Editing a nanobody against a TetR-type protein

The target is an HTH tetR-type domain-containing protein from Myxococcia.

Target sequence: MSLICQSVIMRNPSDPKREAILAASLVQFSRYGYRRTSMADIAKETGSSRASLYSYFENKEEIFRSLSGMLHEQSLAKAESSLKEAASGHPIASCIEEAILGRFTSFHKIVSQSAHGAEIYDENNRLCGELVVSSSARFREMLTKALSAATRAGEIDLRSAGLTAPSAAELIHLSATGLKQHAPDVETLEKRVRSFVRVFFAGLAR

Starting nanobody, numbered sequentially along its chain: QVQLVETGGGLVQPGGSLRLSCTASGFTGNPLFMTWYRQAPGKQRELVAVIFEDGSLKNYTDSVRGRFTISRDNTKNMVYLQMNSLKPEDTAVYYCNVGSSSSWGQGTQVTVSS

Computed backbone of the complex, before any changes:
């Protein structure tokens, strides 16, 4: 796990002021754009002194990376909760559909609901590439475990499709990454994910 | 199109309370965050409060912290602002927004005067 991920998870848990700065910064970046927003603008938006802001974050890049880390952790938690429903007897296809949506919907909301969403998307790729890679690896591991369990339970047949649980998880992840491309809203993403999952899991039926 | 309708404003004396409500429509799903802004005469619109989807992350501008409480109802895409201990400097038109949408409602007037 990268130092940035460790900082988000371990160094500043549940600090209300830190969380408030991240929330206000998301609003600022969404409304006015990342490049046009200064530390002074963020301090004003939070109603905090600049000194107080600087006690939490050195610069806006650190704020952006921390915000991205928070959003990734929340999305992974949603995905994990959805996949755990398979142990309660929910069909694996439905659990994976909800996990994909939980993983991607929050960031898609930012991109589609914000005047400067395209800039936020580009900056996330530029500034947070390590975090995106590590978060994606965690998601694929969650999928692998769920697919392995569903295979052992006889619910799906990976071998007849020429797949292992890791290779199926990779296909699902890569496909989901593509499904959000040029989706103008969350509804479009949801429809694409539902159609993809239906077709993918039909191929895994006996 | 996103449409926003703010209600609950009025005239109150200093120290009084009001509860503002906002309904958002024309929006697919639950917004990641919902906000309250205010605009006093001759001033720019300023952020008052923000709340994230699950309610776990909230923020308030310093001038209202401890006096105002933001909440939301995701089943109805509604956001609320409970305003206690109102001061004359809270006098403004209050606006809600969702996901920093470029659409704005008419707002609701809050007037605090002795």
């Amino acid at each position: 796990m990268s130092l940035i991920c460790q900082s988000v998870i371990m160094r500043n848990p549940s600090d209300p002021k830190r969380e408030a700065i991240l929330a206000a910064s998301l609003v600022q970046f969404s409304r006015y754009g990342y490049r046009r927003t200064s530390m002074a603008d963020i301090a004003k938006e939070t109603g905090s002194s600049r000194a107080s802001l600087y006690s939490y974050f050195e610069n806006k890049e650190e704020i952006f990376r921390s915000l991205s880390g928070m959003l990734h952790e929340q999305s992974l938690a949603k995905a994990e909760s959805s996949l755990k429903e398979a142990a309660s007897g929910h069909p694996i296809a439905s659990c994976i559909e909800e996990a994909i949506l939980g993983r991607f919907t929050s960031f898609h909301k930012i991109v589609s609901q914000s005047a400067h969403g395209a800039e936020i998307y580009d900056e996330n790729n530029r500034l947070c590439g390590e975090l995106v890679v590590s978060s994606s690896a965690r998601f694929r591991e969650m999928l692998t475990k769920a697919l392995s369990a569903a295979t052992r339970a006889g619910e799906i047949d990976l071998r007849s499709a020429g797949l292992t649980a890791p290779s199926a998880a990779e296909l699902i992840h890569l496909s989901a990454t593509g499904l959000k491309q040029h989706a103008p809203d969350v509804e479009t993403l949801e429809k694409r994910v539902r159609s993809f999952v239906r077709v993918f899991f039909a191929g895994l039926a006996r | 199109q996103v449409q926003l309708v703010e209600t609950g404003g009025g005239l109150v004396q200093p120290g009084g309370s009001l509860r503002l409500s906002c309904t958002a429509s024309g929006f697919t799903g639950n917004p990641l965050f919902m906000t309250w802004y205010r605009q006093a005469p001759g001033k720019q619109r300023e952020l008052v409060a923000v709340i994230f989807e699950d309610g776990s992350l909230k923020n308030y501008t310093d001038s209202v912290r401890g006096r105002f409480t933001i909440s939301r109802d995701n089943t109805k895409n509604m956001v609320y602002l409970q305003m206690n201990s109102l001061k004359p400097e809270d006098t403004a038109v209050y606006y809600c927004n969702v996901g920093s949408s470029s659409s704005w409602g008419q707002g609701t007037q809050v007037t605090v005067s002795s």

All structures and binding effects here come from computation, not measurement.

Mutant 1. Is binding up, down or flat after the binder edit Leu32→Pro? Result: Down, by prediction. In CDR1, Leu32 rests against target Ser106, Lys109 and Ile110. Proline keeps the last two but loses Ser106, and a new hydrogen bond from binder Tyr37 to target Arg31 does not compensate. Proline's shorter reach and constrained backbone probably suit this spot poorly.

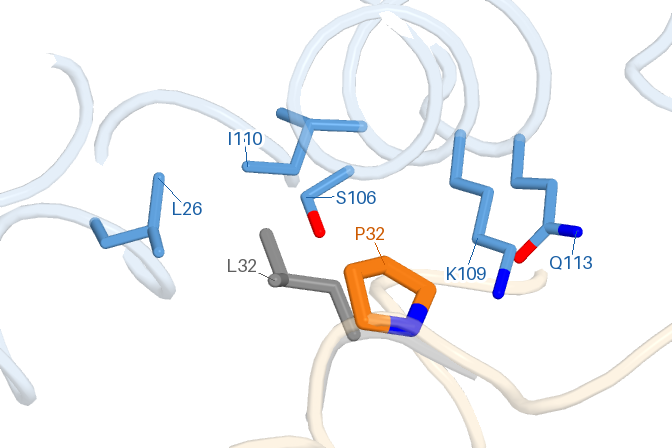
Leu32→Pro, with the old side chain gray, the new one orange, and target residues including Ser106, Lys109 and Ile110 blue. Only one of the repeated predictions is pictured each time, with dashes for its possible hydrogen bonds; the text goes by what most predictions agree on, which may be fewer bonds.

Mutant 2. Suppose Val50→Ile/Gly99→Ser were present: would this be a poorer binder? Result: No, it is predicted to be about as good as the incumbent, still the starting design. In CDR2, Val50 grazes target Ala23 and Val27, whereas isoleucine settles against Ala23. In CDR3, serine gives the previously unengaged position 99 a hydrogen bond to target Gln113. The added contacts bring no clear benefit.

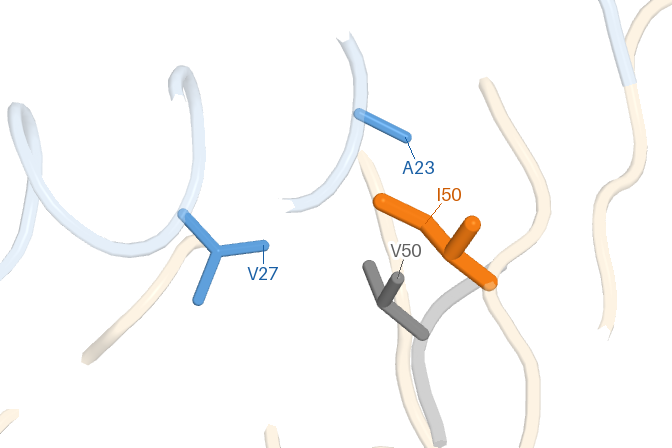
Val50→Ile beside target Ala23 and Val27.

Mutant 3. Does Phe27→Tyr/Phe33→Tyr make the binder stick better? Result: No, modelled binding worsens. Both CDR1 rings gain a hydroxyl. Tyr27 stays against target Gln113 and adds a hydrogen bond to it, while Tyr33 keeps target Val27 but loses Leu26. A polar group may be unwelcome on that hydrophobic patch, though this pair alone cannot assign blame.

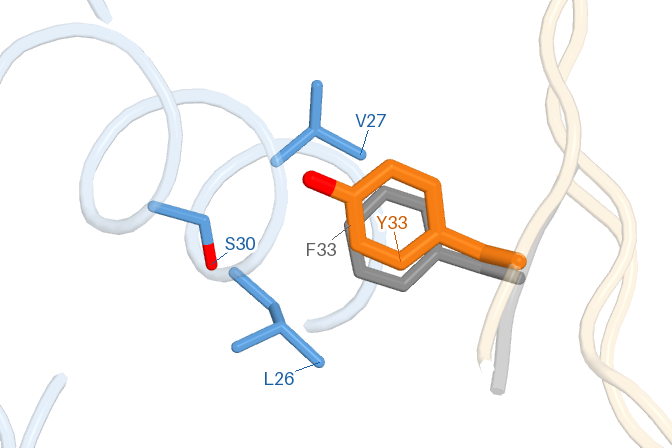
Phe33→Tyr with target Leu26, Val27 and Ser30.

Mutant 4. Does Phe27→Tyr/Phe33→Pro lose or gain affinity relative to the incumbent? Result: It loses a great deal of predicted affinity. No reliable bound structure emerges, so the new contacts are unknown. Proline removes the aromatic ring that covers target Leu26 and Val27, and may also distort CDR1.

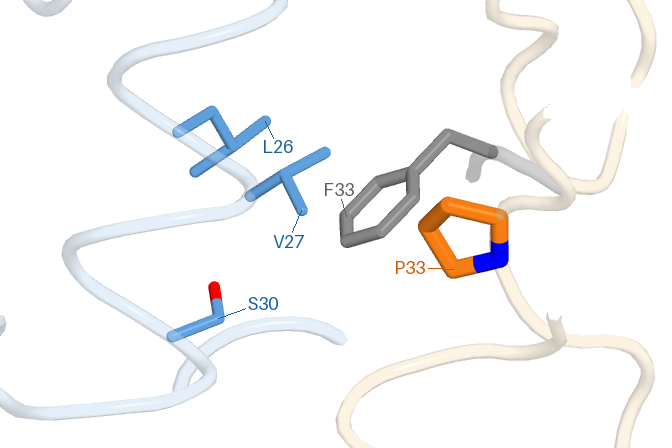
Phe33→Pro near target Leu26, Val27 and Ser30.

Mutant 5. Is Gly99→Gln deleterious to binding? Result: No, it is computed to be neutral. Where glycine has no lasting partner, glutamine lies against target Lys109 and hydrogen-bonds to that residue's backbone, while its own backbone bonds to target Ser114. The cost of ordering and desolvating a flexible polar side chain may cancel these gains.

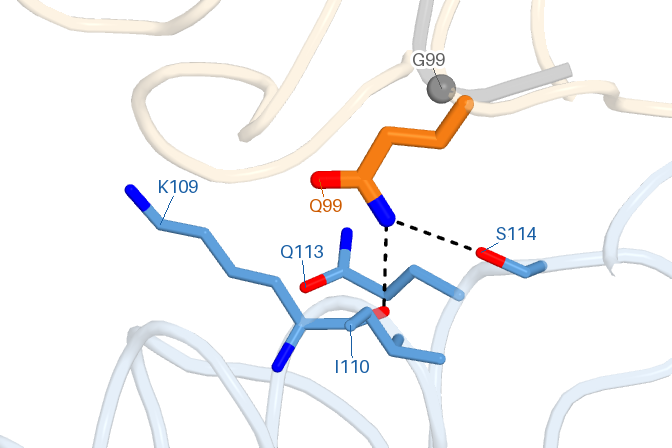
Gly99→Gln among target Lys109, Ile110, Gln113 and Ser114.

Mutant 6. Does Pro31→Lys/Ser101→Arg help or hurt? Result: It hurts predicted binding badly. Pro31 in CDR1 only brushes target Lys109 and Gln113, as Ser101 in CDR3 does target Arg31. The mutant cannot be placed on the target with confidence. Both edits put positive charge near positive target residues, so repulsion is plausible, as is a loss of loop rigidity without the proline.

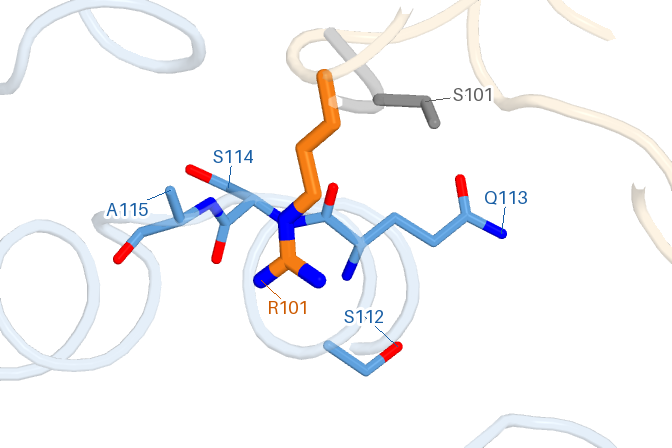
Ser101→Arg alongside target Ser112, Gln113, Ser114 and Ala115.

Mutant 7. Up, down or flat: where does Ser100→Tyr take binding? Result: Down, in the model. The small CDR3 serine nestles against target Ser30 and Arg31, while tyrosine lies against target Gln113 and Ser114 instead. The ring seems too large for the original niche.

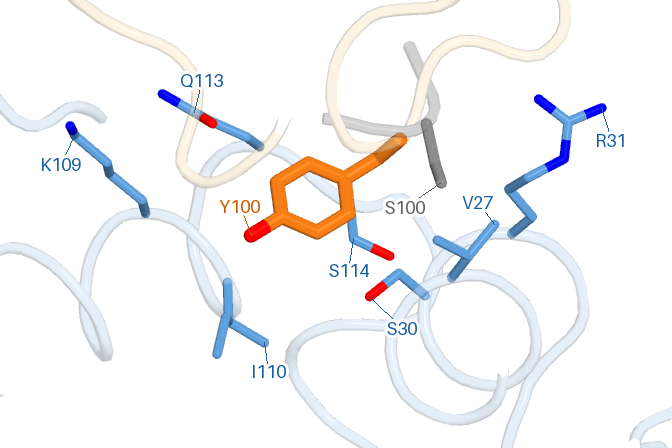
Ser100→Tyr with target residues including Ser30, Arg31, Gln113 and Ser114.

Mutant 8. Suppose the binder carried Phe27→Ile: would it bind less well? Result: No, it is expected to match the incumbent, roughly. Phenylalanine leans on target Gln113, whereas isoleucine finds no regular partner. Elsewhere, binder Ser100 gains a hydrogen bond to the backbone of target Val27. The ring at 27 appears dispensable.

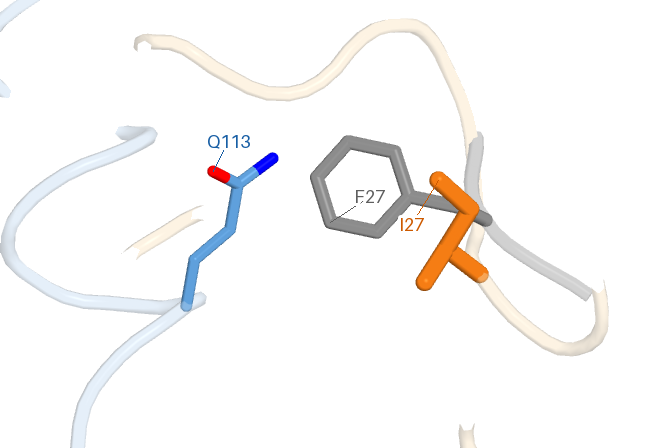
Phe27→Ile near target Gln113.

Mutant 9. Does Val50→Tyr improve the binder's grip? Result: No, it makes predicted binding worse. Tyrosine goes well beyond valine's light touch, contacting target Ala23, Ala24 and Val27 and hydrogen-bonding to the Ala24 backbone. But binder Leu32, Leu57 and Asn59 lose their respective contacts with target Ser106, Met70 and Ala20. The bulky ring may prop the interface apart.

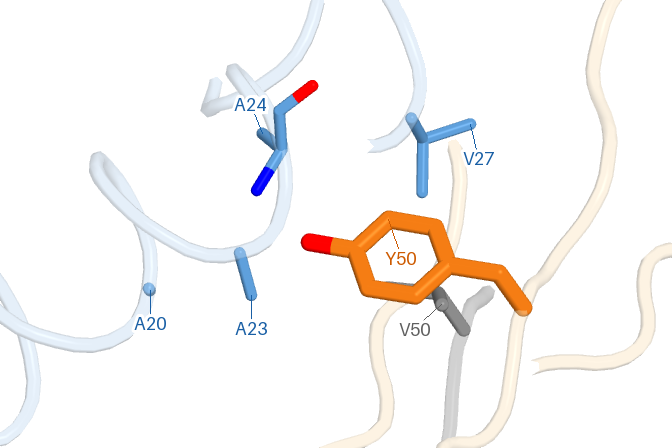
Val50→Tyr beside target Ala20, Ala23, Ala24 and Val27.

Mutant 10. Does Phe27→Tyr alone gain or lose affinity? Result: Neither, by prediction. Packing against target Gln113 gives way to a hydrogen bond, and binder Leu32 loses touch with target Ser106. Since this edit is neutral by itself, the position 33 edits probably explain mutants 3 and 4.

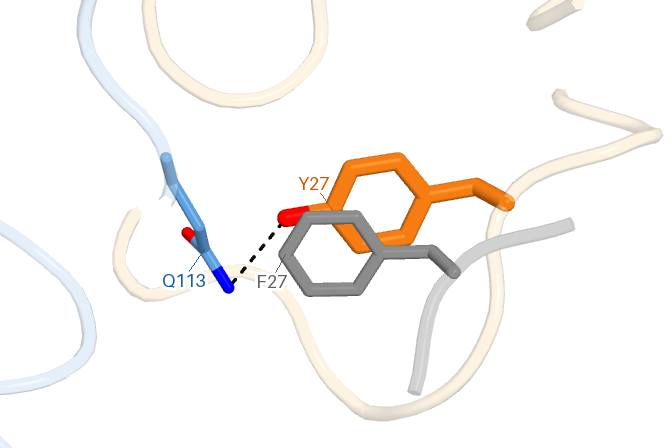
Phe27→Tyr next to target Gln113.

Mutant 11. Is Asn30→Ser/Leu32→Phe deleterious? Result: No, it is predicted to be advantageous, and it becomes the incumbent. In CDR1, position 30 keeps its backbone hydrogen bond to target Lys109 and adds one to target Gln113. Phe32 retains leucine's contacts with target Ser106, Lys109 and Ile110, and its backbone also bonds to Gln113. The loop may sit more snugly, but neither edit can be credited separately.

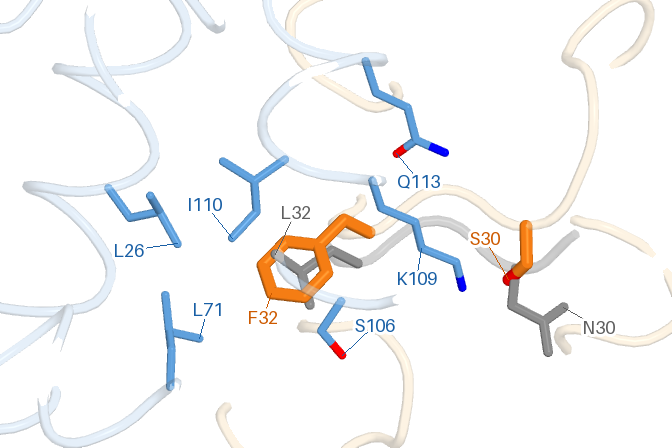
Asn30→Ser/Leu32→Phe with target residues including Ser106, Lys109, Ile110 and Gln113.

Mutant 12. Does Glu53→Arg/Ser101→Asn help or hurt? Result: It hurts computed binding severely. In the incumbent, Glu53 of CDR2 forms a salt bridge with target Lys109, and the binder's Ser101 backbone bonds to target Arg31. The mutant yields no trustworthy complex. Reversing a charge beside lysine is a likely cause, though Asn101 may contribute.

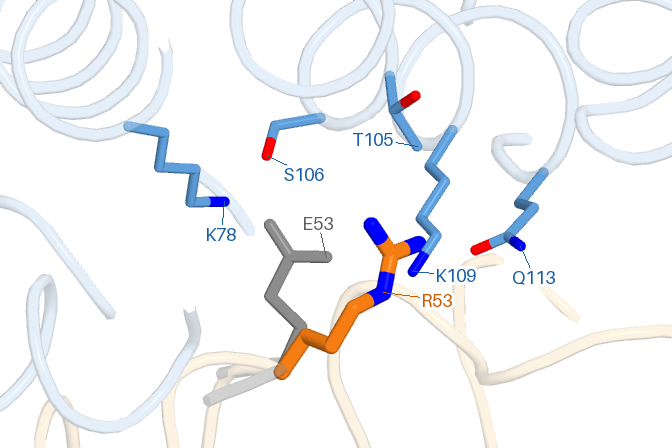
Glu53→Arg, overlaid on the incumbent's pose, near target Lys78, Ser106 and Lys109.

Mutant 13. After Asn59→Ser, is binding up, down or flat? Result: Up, as modelled, so the edit joins the incumbent. Both versions of this CDR2 residue touch target Ala20, but serine also hydrogen-bonds to its backbone. Binder Phe32 now reaches target Leu71 too, suggesting that the shorter side chain permits a closer fit.

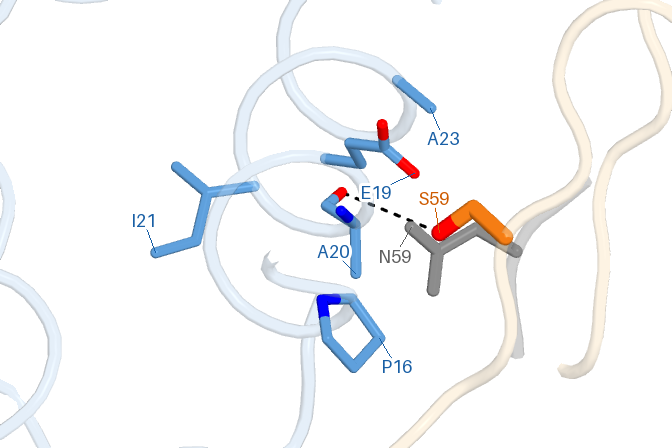
Asn59→Ser with target residues including Glu19, Ala20 and Ala23.

Mutant 14. Suppose Glu53→Thr were present: would the binder be poorer? Result: Yes, its predicted binding is poorer. Glutamate forms salt bridges with target Lys78 and Lys109 and a hydrogen bond with target Ser106. Threonine offers only a hydrogen bond to Lys109. Although binder Asp54 takes over the bond to Ser106, the lost negative charge appears to matter.

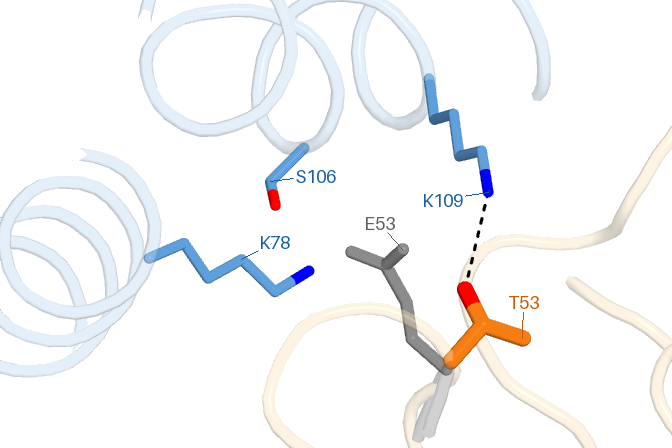
Glu53→Thr among target Lys78, Ser106 and Lys109.

Mutant 15. Does Phe32→Trp/Ser100→Phe make the binder hold on better? Result: No, binding is expected to weaken. Trp32 keeps target Leu26, Lys109 and Ile110 but loses Leu71 and Ser106. Phe100 gives up serine's contacts with target Ser30, Arg31 and the Ala115 backbone, moving to target Gln113 and Ser114. That shift echoes mutant 7, so tryptophan's share of the loss is uncertain.

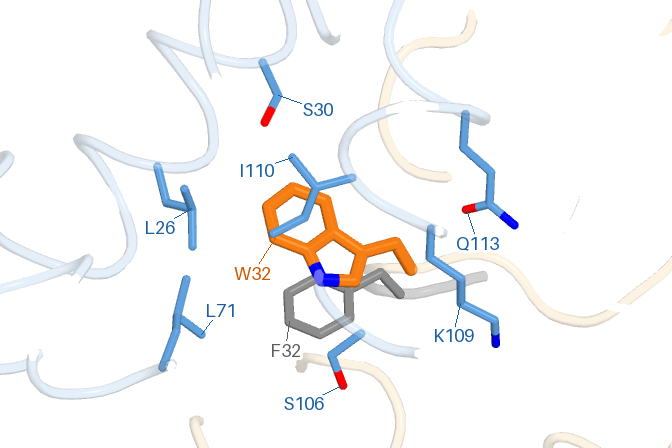
Phe32→Trp with target residues including Leu26, Leu71, Ser106 and Ile110.

Mutant 16. Does Phe52→Trp/Gly99→Val lose or gain affinity? Result: It gains predicted affinity and replaces the incumbent. In CDR2, Phe52 touches target Ala23 and Leu26, while tryptophan spans target Leu26, Leu67, Met70, Leu71 and Gln74. Val99 rests on target Gln113, where glycine only skims target Arg31. The gain comes even though binder Ser59 loses its hydrogen bond to target Ala20. Broader coverage of a hydrophobic patch is a plausible reason, but neither edit is tested alone.

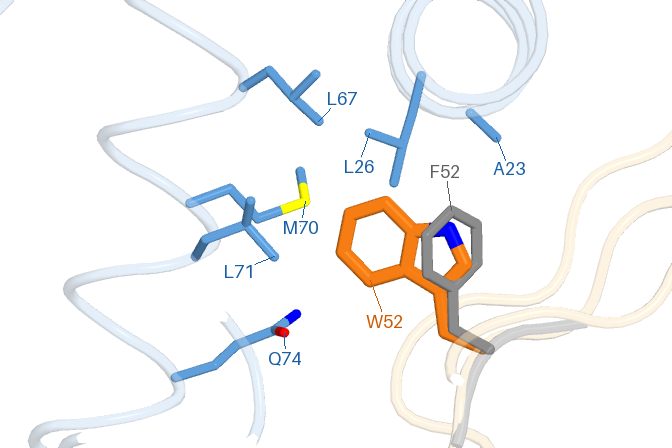
Phe52→Trp with target Ala23, Leu26, Leu67, Met70, Leu71 and Gln74.

The best design is mutant 16, which carries Asn30→Ser/Leu32→Phe/Phe52→Trp/Asn59→Ser/Gly99→Val. It is predicted to bind far better than the start, with a confidently modelled interface.

Final sequence: QVQLVETGGGLVQPGGSLRLSCTASGFTGSPFFMTWYRQAPGKQRELVAVIWEDGSLKSYTDSVRGRFTISRDNTKNMVYLQMNSLKPEDTAVYYCNVVSSSSWGQGTQVTVSS

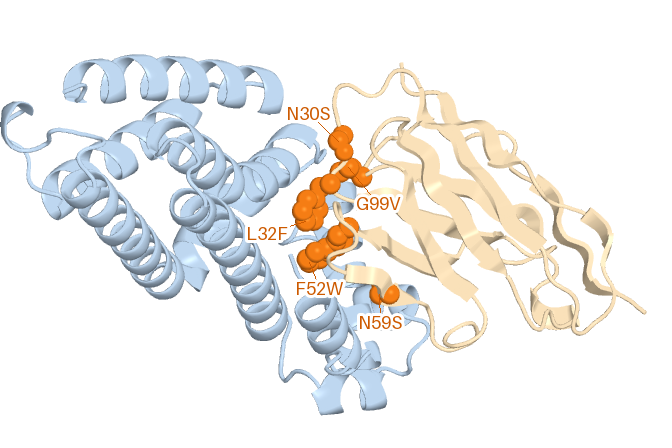
The final complex, with the target pale blue, the binder pale orange, and side chains that differ from the start as orange spheres.

What does this target want? The predictions favor an aromatic core on the binder: Phe32, Phe33 and Trp52 over the hydrophobic surface formed by target Leu26, Val27, Leu67, Met70, Leu71 and Ile110. Beside it, they favor a negative charge at binder position 53, facing target Lys78 and Lys109. Small serines suit binder positions 59 and 100, and valine or isoleucine suits 50. Binder Ser30 and Val99 belong to favorable pairs, though their individual worth is unknown, and position 27 is tolerant.

The same predictions argue against large rings at binder positions 50 and 100, proline at 32 or 33, tyrosine at 33, and removing the charge at 53. New positive charges near the target's lysines and Arg31 also look risky, although that evidence comes from paired edits. An extra contact does not guarantee better predicted binding, especially when it displaces others.